# Editing an antibody Fv against TrpR (YerC/YecD)

The binder, an antibody Fv, covered a mostly helical surface of the bacterial protein TrpR (YerC/YecD), where aromatic rings and small alanines lay among charged side chains. All structures and binding outcomes described here were computed rather than measured.

Target sequence, possibly a single domain: MELEKQLQSKETRELARAILRLRNEEEALMFFRDLFTLEELADASRRWAVARMLEKKMTFDEIERKTGMSSATIARVNYWIHHGMGGYKLMLKRCS

Starting design: VH: EVQLVQSGAEVKKPGASVKVSCKASGYTLTDSIIHWVRQAPGQGLEWIGGIIPDNGYTKYRQKFQGRVTMTADTSTSTVYMELSSLRSEDTAVYYCARDPLFYDDRSEVDLFDVWGQGTLVTVSS VL: DVQVTQSPSSLSASVGDRVTITCRSSQSLLRGGGKNLLSWYLHKPGKAPQLLIYEASNRASGVPDRFSGSGSGTDFTLTISSLQPEDFATYYCMQLYTSPLTFGQGTKVEIK

Predicted complex (target, then binder):
């Protein structure tokens, strides 16, 4: 799998390094609130919740009922878990 | 080149079942959702349902619930739609359509970008 | 269920005419990130439907620039700026906001 062009950018790498400097939940909330719109943050949060529900082997029907997210969005999160760069798998393991 | 190729026309009697196939080529079937849409003579397009081939998850329009079954065989890159208890009003051209998980530069868009050629199913006494 | 209603049901036009077709949804199709989950398709008898416009205003790959889409929320428009002989067909909008996915009833564009 080739590394995407955006992931190679100086700006993206600098953001990733800034995230590595967060020391606790409170600092992460402060930074994410400043960095993202509330809409972007809510979307990212729901995707992480979907990833955790898929890890727990919840069915798509159950996830749709609990979150209101579309089948297509759930399928995309599932795709990234299995075919992405391994970021979801890594963090699902660390937060288990 | 992405293509969806469907099985040939079918003539059935009321009460029978029909199973239509949709073979994907030019891409990996599990990178998509496959939907089925029909058009009865003189009518518009009607969504029947869809399947996520990667895990077999299906969702059907309520009026078809209990009569339709969609399955996927990822080893042959083929999706199937089976419609049972056929009636004359089920006479239609049946299409499969691709709803890709990602379009162009990994954009998350919802659309039907590639359609099969259609399968005429005729239900007559 | 979300209903989408097209207007007109049919029209007659000549090559070179500007054609406008509207699609109205029973509820907003606007999702977070400013995306309107409505697409437009062209369909000729005996052929597969062809995607023209996605997310209300984006042309699909290979679609001529005479086709344009506009609108947001509940009211959407497909415009053909200069009708060509190959554009005589039936046009459908489809909402992809929620299941069941639903099409408009179609607009048949006929030669005058």
């Amino acid at each position: 799998m080739e590394l995407e062009k955006q992931l190679q950018s100086k700006e993206t790498r600098e953001l990733a390094r800034a995230i590595l400097r967060l020391r606790n939940e409170e600092e992460a909330l402060m930074f994410f609130r400043d960095l993202f719109t509330l809409e972007e943050l809510a979307d990212a949060s729901r995707r992480w919740a979907v990833a955790r529900m898929l890890e727990k082997k919840m069915t798509f029907d159950e996830i749709e009922r609990k979150t209101g997210m579309s089948s297509a969005t759930i399928a995309r999160v599932n795709y990234w878990i299995h075919h992405g760069m391994g970021g979801y798998k890594l963090m699902l393991k660390r937060c288990s | 080149e992405v293509q969806l190729v469907q099985s040939g026309a079918e003539v059935k009697k009321p009460g029978a079942s029909v199973k239509v196939s949709c073979k994907a080529s030019g891409y990996t079937l599990t990178d998509s959702i496959i939907h089925w849409v029909r058009q009865a003579p003189g009518q518009g397009l009607e969504w029947i349902g869809g399947i996520i081939p990667d895990n077999g998850y299906t969702k059907y329009r309520q009026k078809f619930q209990g009569r339709v079954t969609m399955t996927a065989d990822t080893s042959t890159s083929t999706v199937y739609m089976e419609l049972s208890s056929l009636r004359s009003e089920d006479t239609a051209v049946y299409y499969c359509a691709r709803d890709p998980l990602f379009y162009d530069d990994r954009s998350e868009v919802d659309l039907f970008d590639v359609w099969g050629q259609g399968t005429l199913v005729t239900v007559s006494s | 269920d979300v209903q989408v209603t097209q207007s007109p049901s049919s029209l007659s036009a000549s090559v070179g005419d500007r054609v406008t077709i509207t699609c109205r949804s029973s509820q907003s199709l606007l999702r977070g990130g400013g995306k309107n989950l409505l697409s437009w398709y062209l369909h000729k008898p005996g052929k597969a439907p062809q995607l023209l416009i996605y997310e209300a205003s984006n042309r699909a790959s290979g679609v001529p620039d005479r086709f344009s889409g506009s609108g947001s929320g509940t009211d959407f428009t497909l415009t053909i700026s200069s009708l060509q002989p190959e554009d005589f067909a039936t046009y459908y909008c489809m909402q992809l906001y929620t299941s069941p996915l639903t099409f408009g009833q179609g607009t048949k564009v006929e030669i005058k």

Numbering is sequential along each chain, and binder residues are marked VH or VL. Initially, VH Ile33 lay against target Ala72, while CDR-H2 covered target Phe60 and nearby polar residues. CDR-H3 surrounded target Arg76 and reached Arg47, Tyr79 and Trp80. The backbone of VL Gly33 hydrogen-bonded to target Glu39.

## Trial 1: VH N55W/K59Y

In CDR-H2, VH Asn55 rested on target Phe60, and VH Lys59 formed a salt bridge with target Glu64. Modelled with the target, the N55W/K59Y variant appeared to be a far weaker binder, and the starting design remained the parent sequence. No reliable pose emerged. The bulky indole, the lost charge pair or both may have been responsible.

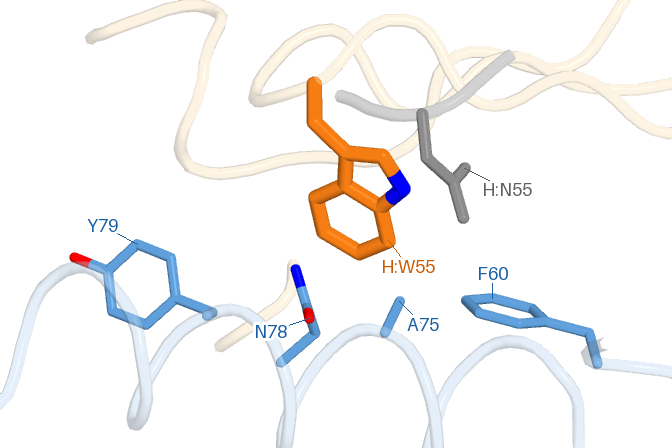
VH N55W is shown with the old side chain gray, the new one orange, and target Phe60, Ala75, Asn78 and Tyr79 blue. These views use one predicted model apiece and draw its polar contacts as dashes; some don't hold up in repeat predictions, and the text doesn't count them.

## Trial 2: VH K59V/L101M/F102Y

VH Lys59 paired with target Glu64. In CDR-H3, VH Leu101 contacted target Ala75, Arg76 and Tyr79, and VH Phe102 contacted target Arg76, Tyr79 and Trp80. When K59V/L101M/F102Y was introduced, predicted binding weakened greatly, and the edits were dropped. The variant could not be placed with confidence. Valine could not keep the salt bridge, and the altered CDR-H3 side chains may also have fitted poorly.

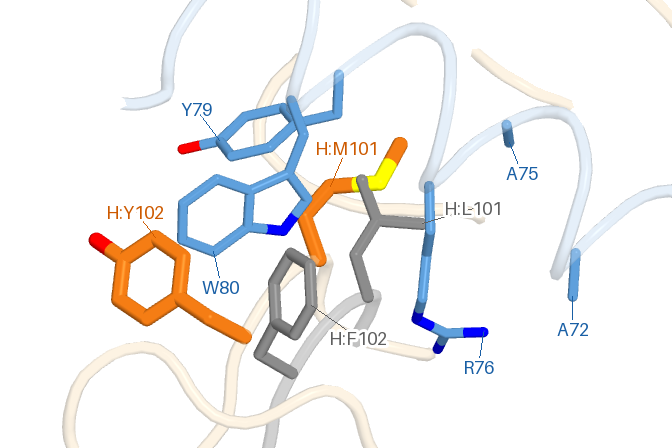
VH L101M/F102Y is shown with target Ala72, Ala75, Arg76, Tyr79 and Trp80.

## Trial 3: VH N55V and VL L30H

VH Asn55 lay on target Phe60, whereas VL Leu30 in CDR-L1 had no consistent partner. The variant with VH N55V and VL L30H was predicted to bind more strongly and became the parent sequence. VH Val55 stayed on target Phe60, VL His30 grazed target Glu39, and VH Leu101 lost its contact with target Ala75. A compact nonpolar side chain plausibly suited the phenyl ring better than an amide, although neither edit was tested alone.

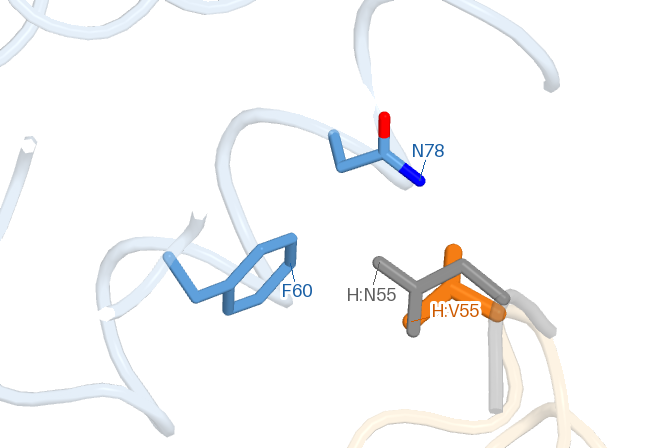
VH N55V is shown with target Phe60 and Asn78.

## Trial 4: VH L101I/R106Y and VL L101P

VH Leu101 touched target Arg76 and Tyr79, its backbone hydrogen-bonding to the arginine. In the new parent sequence, VH Arg106 paired with target Glu4 and leaned on Trp80, while VL Leu101 in CDR-L3 made no lasting contact. For predicted binding, these edits were highly detrimental, and they were discarded. No dependable complex was obtained. Isoleucine branches nearer the backbone than leucine and may have distorted CDR-H3, but the other edits could not be excluded as causes.

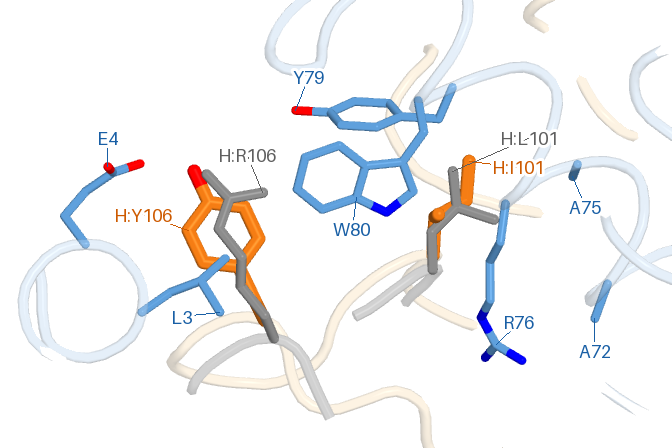
VH L101I/R106Y is shown with target residues including Glu4, Arg76, Tyr79 and Trp80.

## Trial 5: VH D54A/R106Y and VL G32S

VH Asp54, initially hydrogen-bonded to target Asn78, now only brushed that residue and target His83. VH Arg106 engaged target Glu4 and Trp80, and VL Gly32 just reached target Glu39. Swapped into the parent sequence, the edits boosted predicted binding and were kept.

VH Ala54 had no stable contact, VH Tyr106 lay against target Met1 and Trp80, and VL Ser32 sat against target Glu39. Aromatic packing may have offset the lost salt bridge, though the gain belonged to the whole set. The result also suggested that VH R106Y alone had not caused the loss in trial 4.

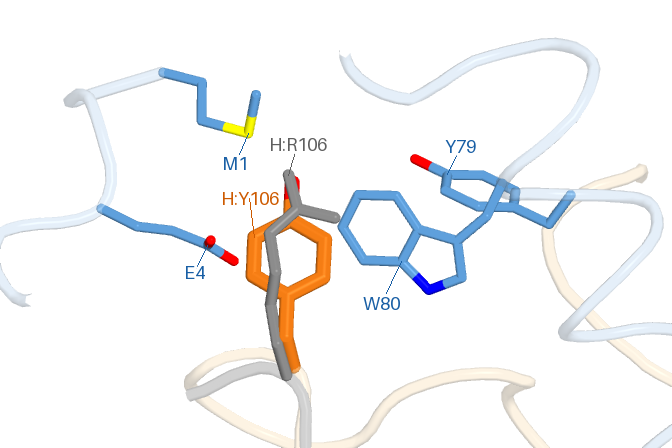
VH R106Y is shown with target Met1, Glu4, Tyr79 and Trp80.

## Trial 6: VH V55S/V109Q

VH Val55 covered target Phe60, and the backbone of VH Val109 hydrogen-bonded to target Arg76. In the modelled complex, V55S/V109Q seemed a much weaker binder and was not retained. Its placement was uncertain. Serine offered less nonpolar surface to the ring, and glutamine may have changed the loop conformation beside the arginine.

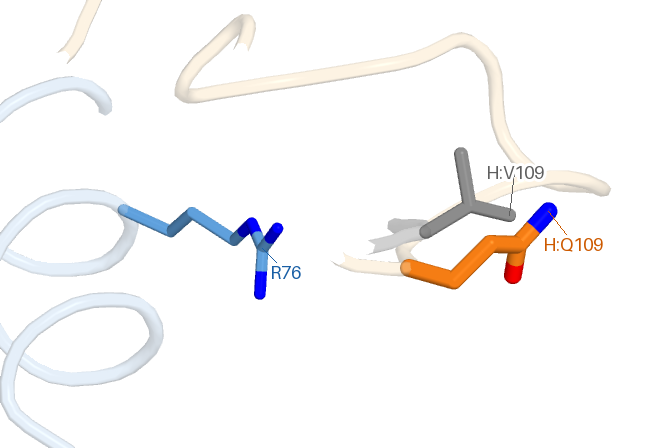
VH V109Q, superimposed on the parent pose, is shown with target Arg76.

## Trial 7: VH I52L/F102Y

VH Ile52 fitted against target Phe60, Ser71 and Ala75, and VH Phe102 against target Arg76, Tyr79 and Trp80. With I52L/F102Y introduced, computed binding fell sharply, so the parent sequence stood. No convincing pose was found. The edits merely moved a branch and added a hydroxyl, suggesting that at least one site demanded a close match in shape or polarity.

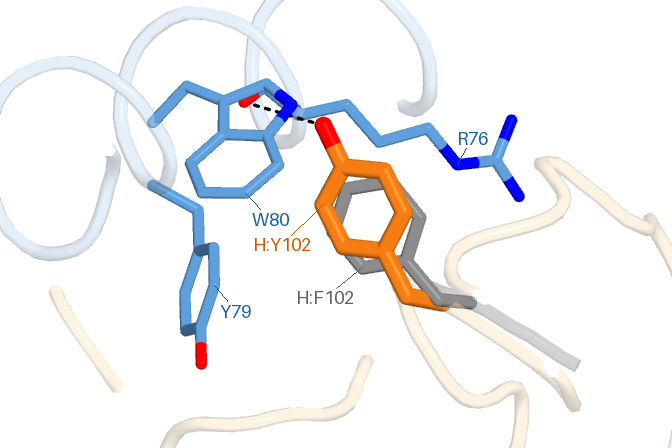
VH F102Y is shown with target Arg76, Tyr79 and Trp80.

## Trial 8: VH D99L/Y103N

Neither VH Asp99 nor VH Tyr103, both in CDR-H3, touched the target consistently. The D99L/Y103N variant was expected to bind more strongly and became the parent sequence. VH Leu99 grazed target Arg76, VH Asn103 remained unengaged, and the backbone of VH Pro100 gained a hydrogen bond to target Arg76. The benefit may therefore have been indirect, with one or both edits helping the loop settle around the arginine.

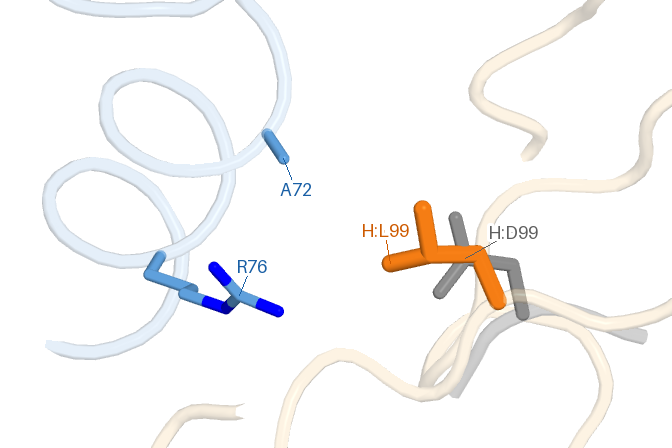
VH D99L is shown with target Ala72 and Arg76.

## Trial 9: VH S107T/L111E

VH Ser107 and VH Leu111 lay in CDR-H3 without regular target partners. As far as predicted binding went, S107T/L111E was about neutral and was not carried forward. Neither replacement engaged the target, which probably explained why even a new charge was tolerated.

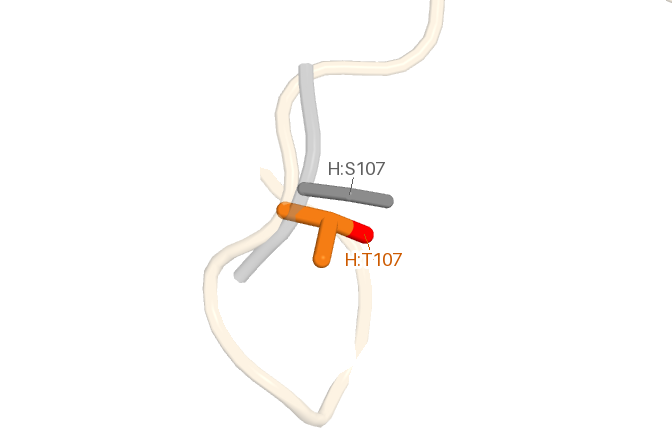
VH S107T is shown, with no target residue close enough to draw.

## Trial 10: VH L99G/Y106L/V109Y

VH Leu99 lightly touched target Arg76, VH Tyr106 now rested on target Leu3 and Trp80, and the VH Val109 backbone hydrogen-bonded to target Arg76. Placed in the parent sequence, L99G/Y106L/V109Y severely impaired predicted binding and was rejected. New contacts could not be assigned reliably. Glycine may have loosened the loop, while removing one ring and adding another elsewhere could have upset its packing.

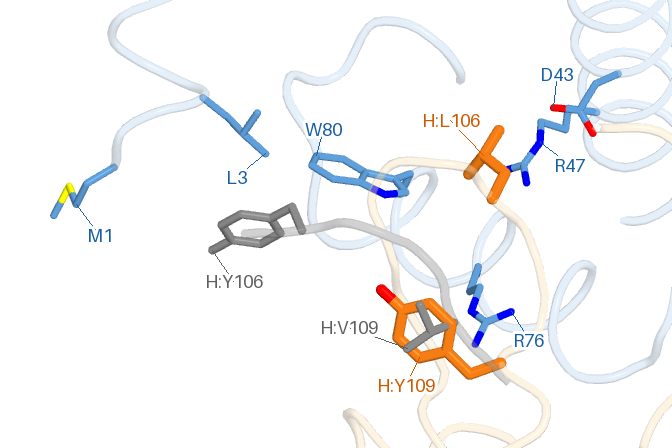
VH Y106L/V109Y, overlaid on the parent pose, is shown with target residues including Leu3, Arg47, Arg76 and Trp80.

## Trial 11: VH S107T/L111E and VL L37V

VH Ser107, VH Leu111 and the CDR-L1 residue VL Leu37 all lacked persistent target contacts. Modelled with the target, the variant seemed little different as a binder, and the parent sequence was kept. The new residues were likewise unengaged, consistent with the smaller VL side chain removing nothing the interface needed.

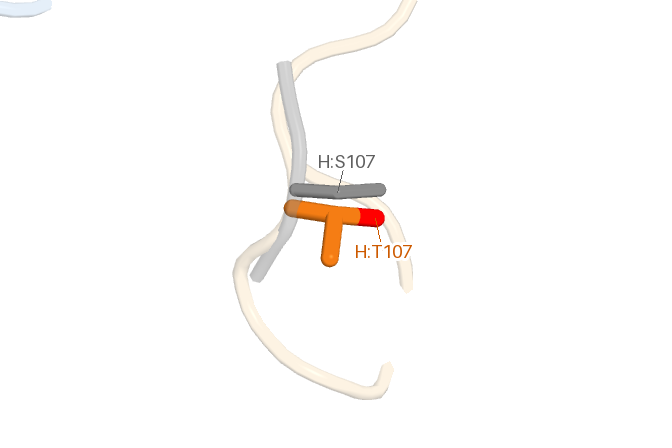
VH S107T is shown without target residues, none being near enough.

## Trial 12: VH S107T and VL L96A

Neither VH Ser107 nor VL Leu96, in CDR-L3, held a contact with the target. When both edits were introduced, predicted binding stayed about the same, and neither was adopted. No contacts appeared at either site, so the bulk of this leucine seemed dispensable.

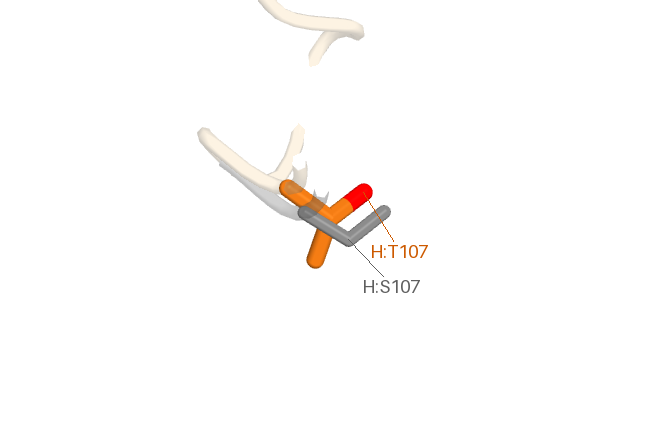
VH S107T is shown in close-up, with no target residue in drawing range.

## Trial 13: VH S107T/F112L and VL P100V

VH Ser107, VH Phe112 and VL Pro100 had no sustained target contacts. The variant was predicted to bind about as strongly as the parent sequence, which was retained. The edited residues stayed unengaged, but VL Ser99 gained hydrogen bonds to target Glu64 and Ser71, including the latter's backbone. Replacing the adjacent proline may have let CDR-L3 shift. The contacts did not explain why no benefit followed.

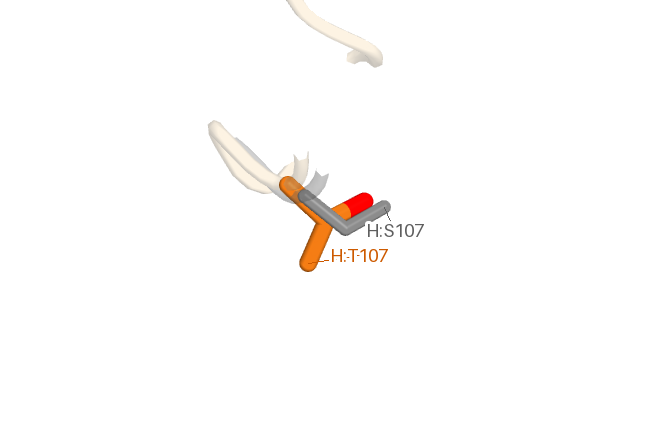
VH S107T is shown, the target lying too far away to be drawn.

## Trial 14: VH Y57K/L101D

VH Tyr57 lay against target Phe60, Asp61 and Ser71 and hydrogen-bonded to the aspartate. VH Leu101 contacted target Arg76 and Tyr79. In terms of computed binding, Y57K/L101D was strongly detrimental and was set aside. The variant had no well-defined pose. Although each new charge was opposite to a nearby target charge, any attraction probably failed to repay the lost nonpolar packing and the cost of stripping water from charged groups.

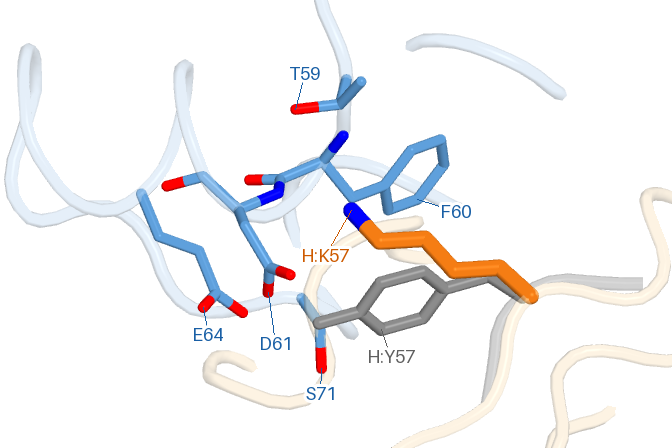
VH Y57K, superimposed on the parent pose, is shown with target Thr59, Phe60, Asp61, Glu64 and Ser71.

## Trial 15: VH L111E and VL L37V/L96A

None of these three leucines touched the target steadily. Swapped into the parent sequence, the edits left predicted binding essentially unaltered and were not kept. The replacements formed no stable contacts, in keeping with their tolerance in earlier combinations.

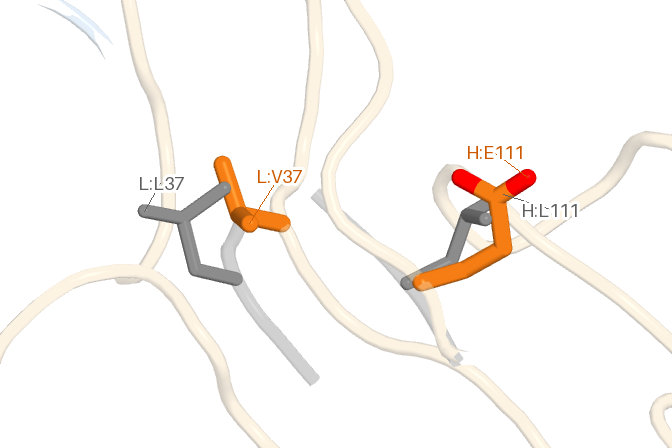
VH L111E and VL L37V are shown, with no target residue near enough to include.

## The final design

The best design came from trial 8 and carried VH D54A/N55V/D99L/Y103N/R106Y and VL L30H/G32S. It was predicted to bind far better than the starting design, with moderate confidence in the modelled interface.

Final sequence: VH: EVQLVQSGAEVKKPGASVKVSCKASGYTLTDSIIHWVRQAPGQGLEWIGGIIPAVGYTKYRQKFQGRVTMTADTSTSTVYMELSSLRSEDTAVYYCARLPLFNDDYSEVDLFDVWGQGTLVTVSS VL: DVQVTQSPSSLSASVGDRVTITCRSSQSLHRSGGKNLLSWYLHKPGKAPQLLIYEASNRASGVPDRFSGSGSGTDFTLTISSLQPEDFATYYCMQLYTSPLTFGQGTKVEIK

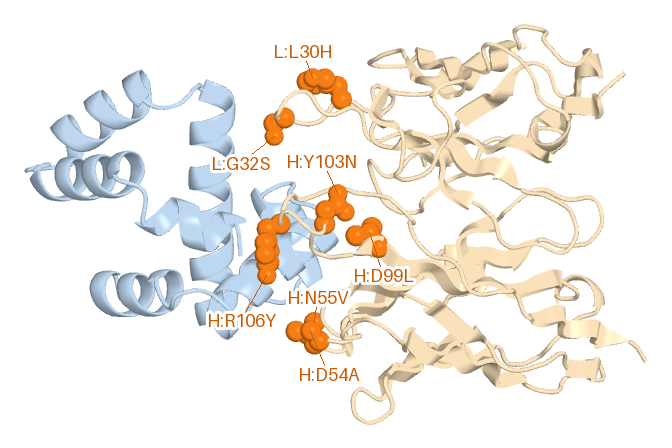
The final complex is shown with the target pale blue, the binder pale orange, and side chains that differ from the start as orange spheres.

## What the predictions favored

The predictions favored a CDR-H3 wrapped around target Arg76, offering backbone hydrogen bonds from VH Pro100, Leu101 and Val109 and a salt bridge from VH Asp110. Beside it, they favored leucine at VH 101 and aromatic rings at VH 102 and 106 over the patch formed by target Tyr79, Trp80 and Leu3, with acidic VH Glu108 facing target Arg47.

Around target Phe60, the preferred arrangement combined aliphatic VH Ile52 and Val55 with VH Tyr57, which also hydrogen-bonded to target Asp61. Basic VH Lys59 paired with target Glu64, VH Ile33 covered target Ala72, and the VL Gly33 backbone met target Glu39.

Predicted gains came from sets of edits that spared VH 52, 57, 59, 101, 102 and 109. Every large loss involved at least one of these positions, although no edit was tested singly. Changing residues without target contacts generally achieved little, except when accompanied by a new backbone bond to target Arg76. The predictions thus favored refining the neighbors of this core while avoiding changes in its charge, bulk or branching, even apparently conservative ones.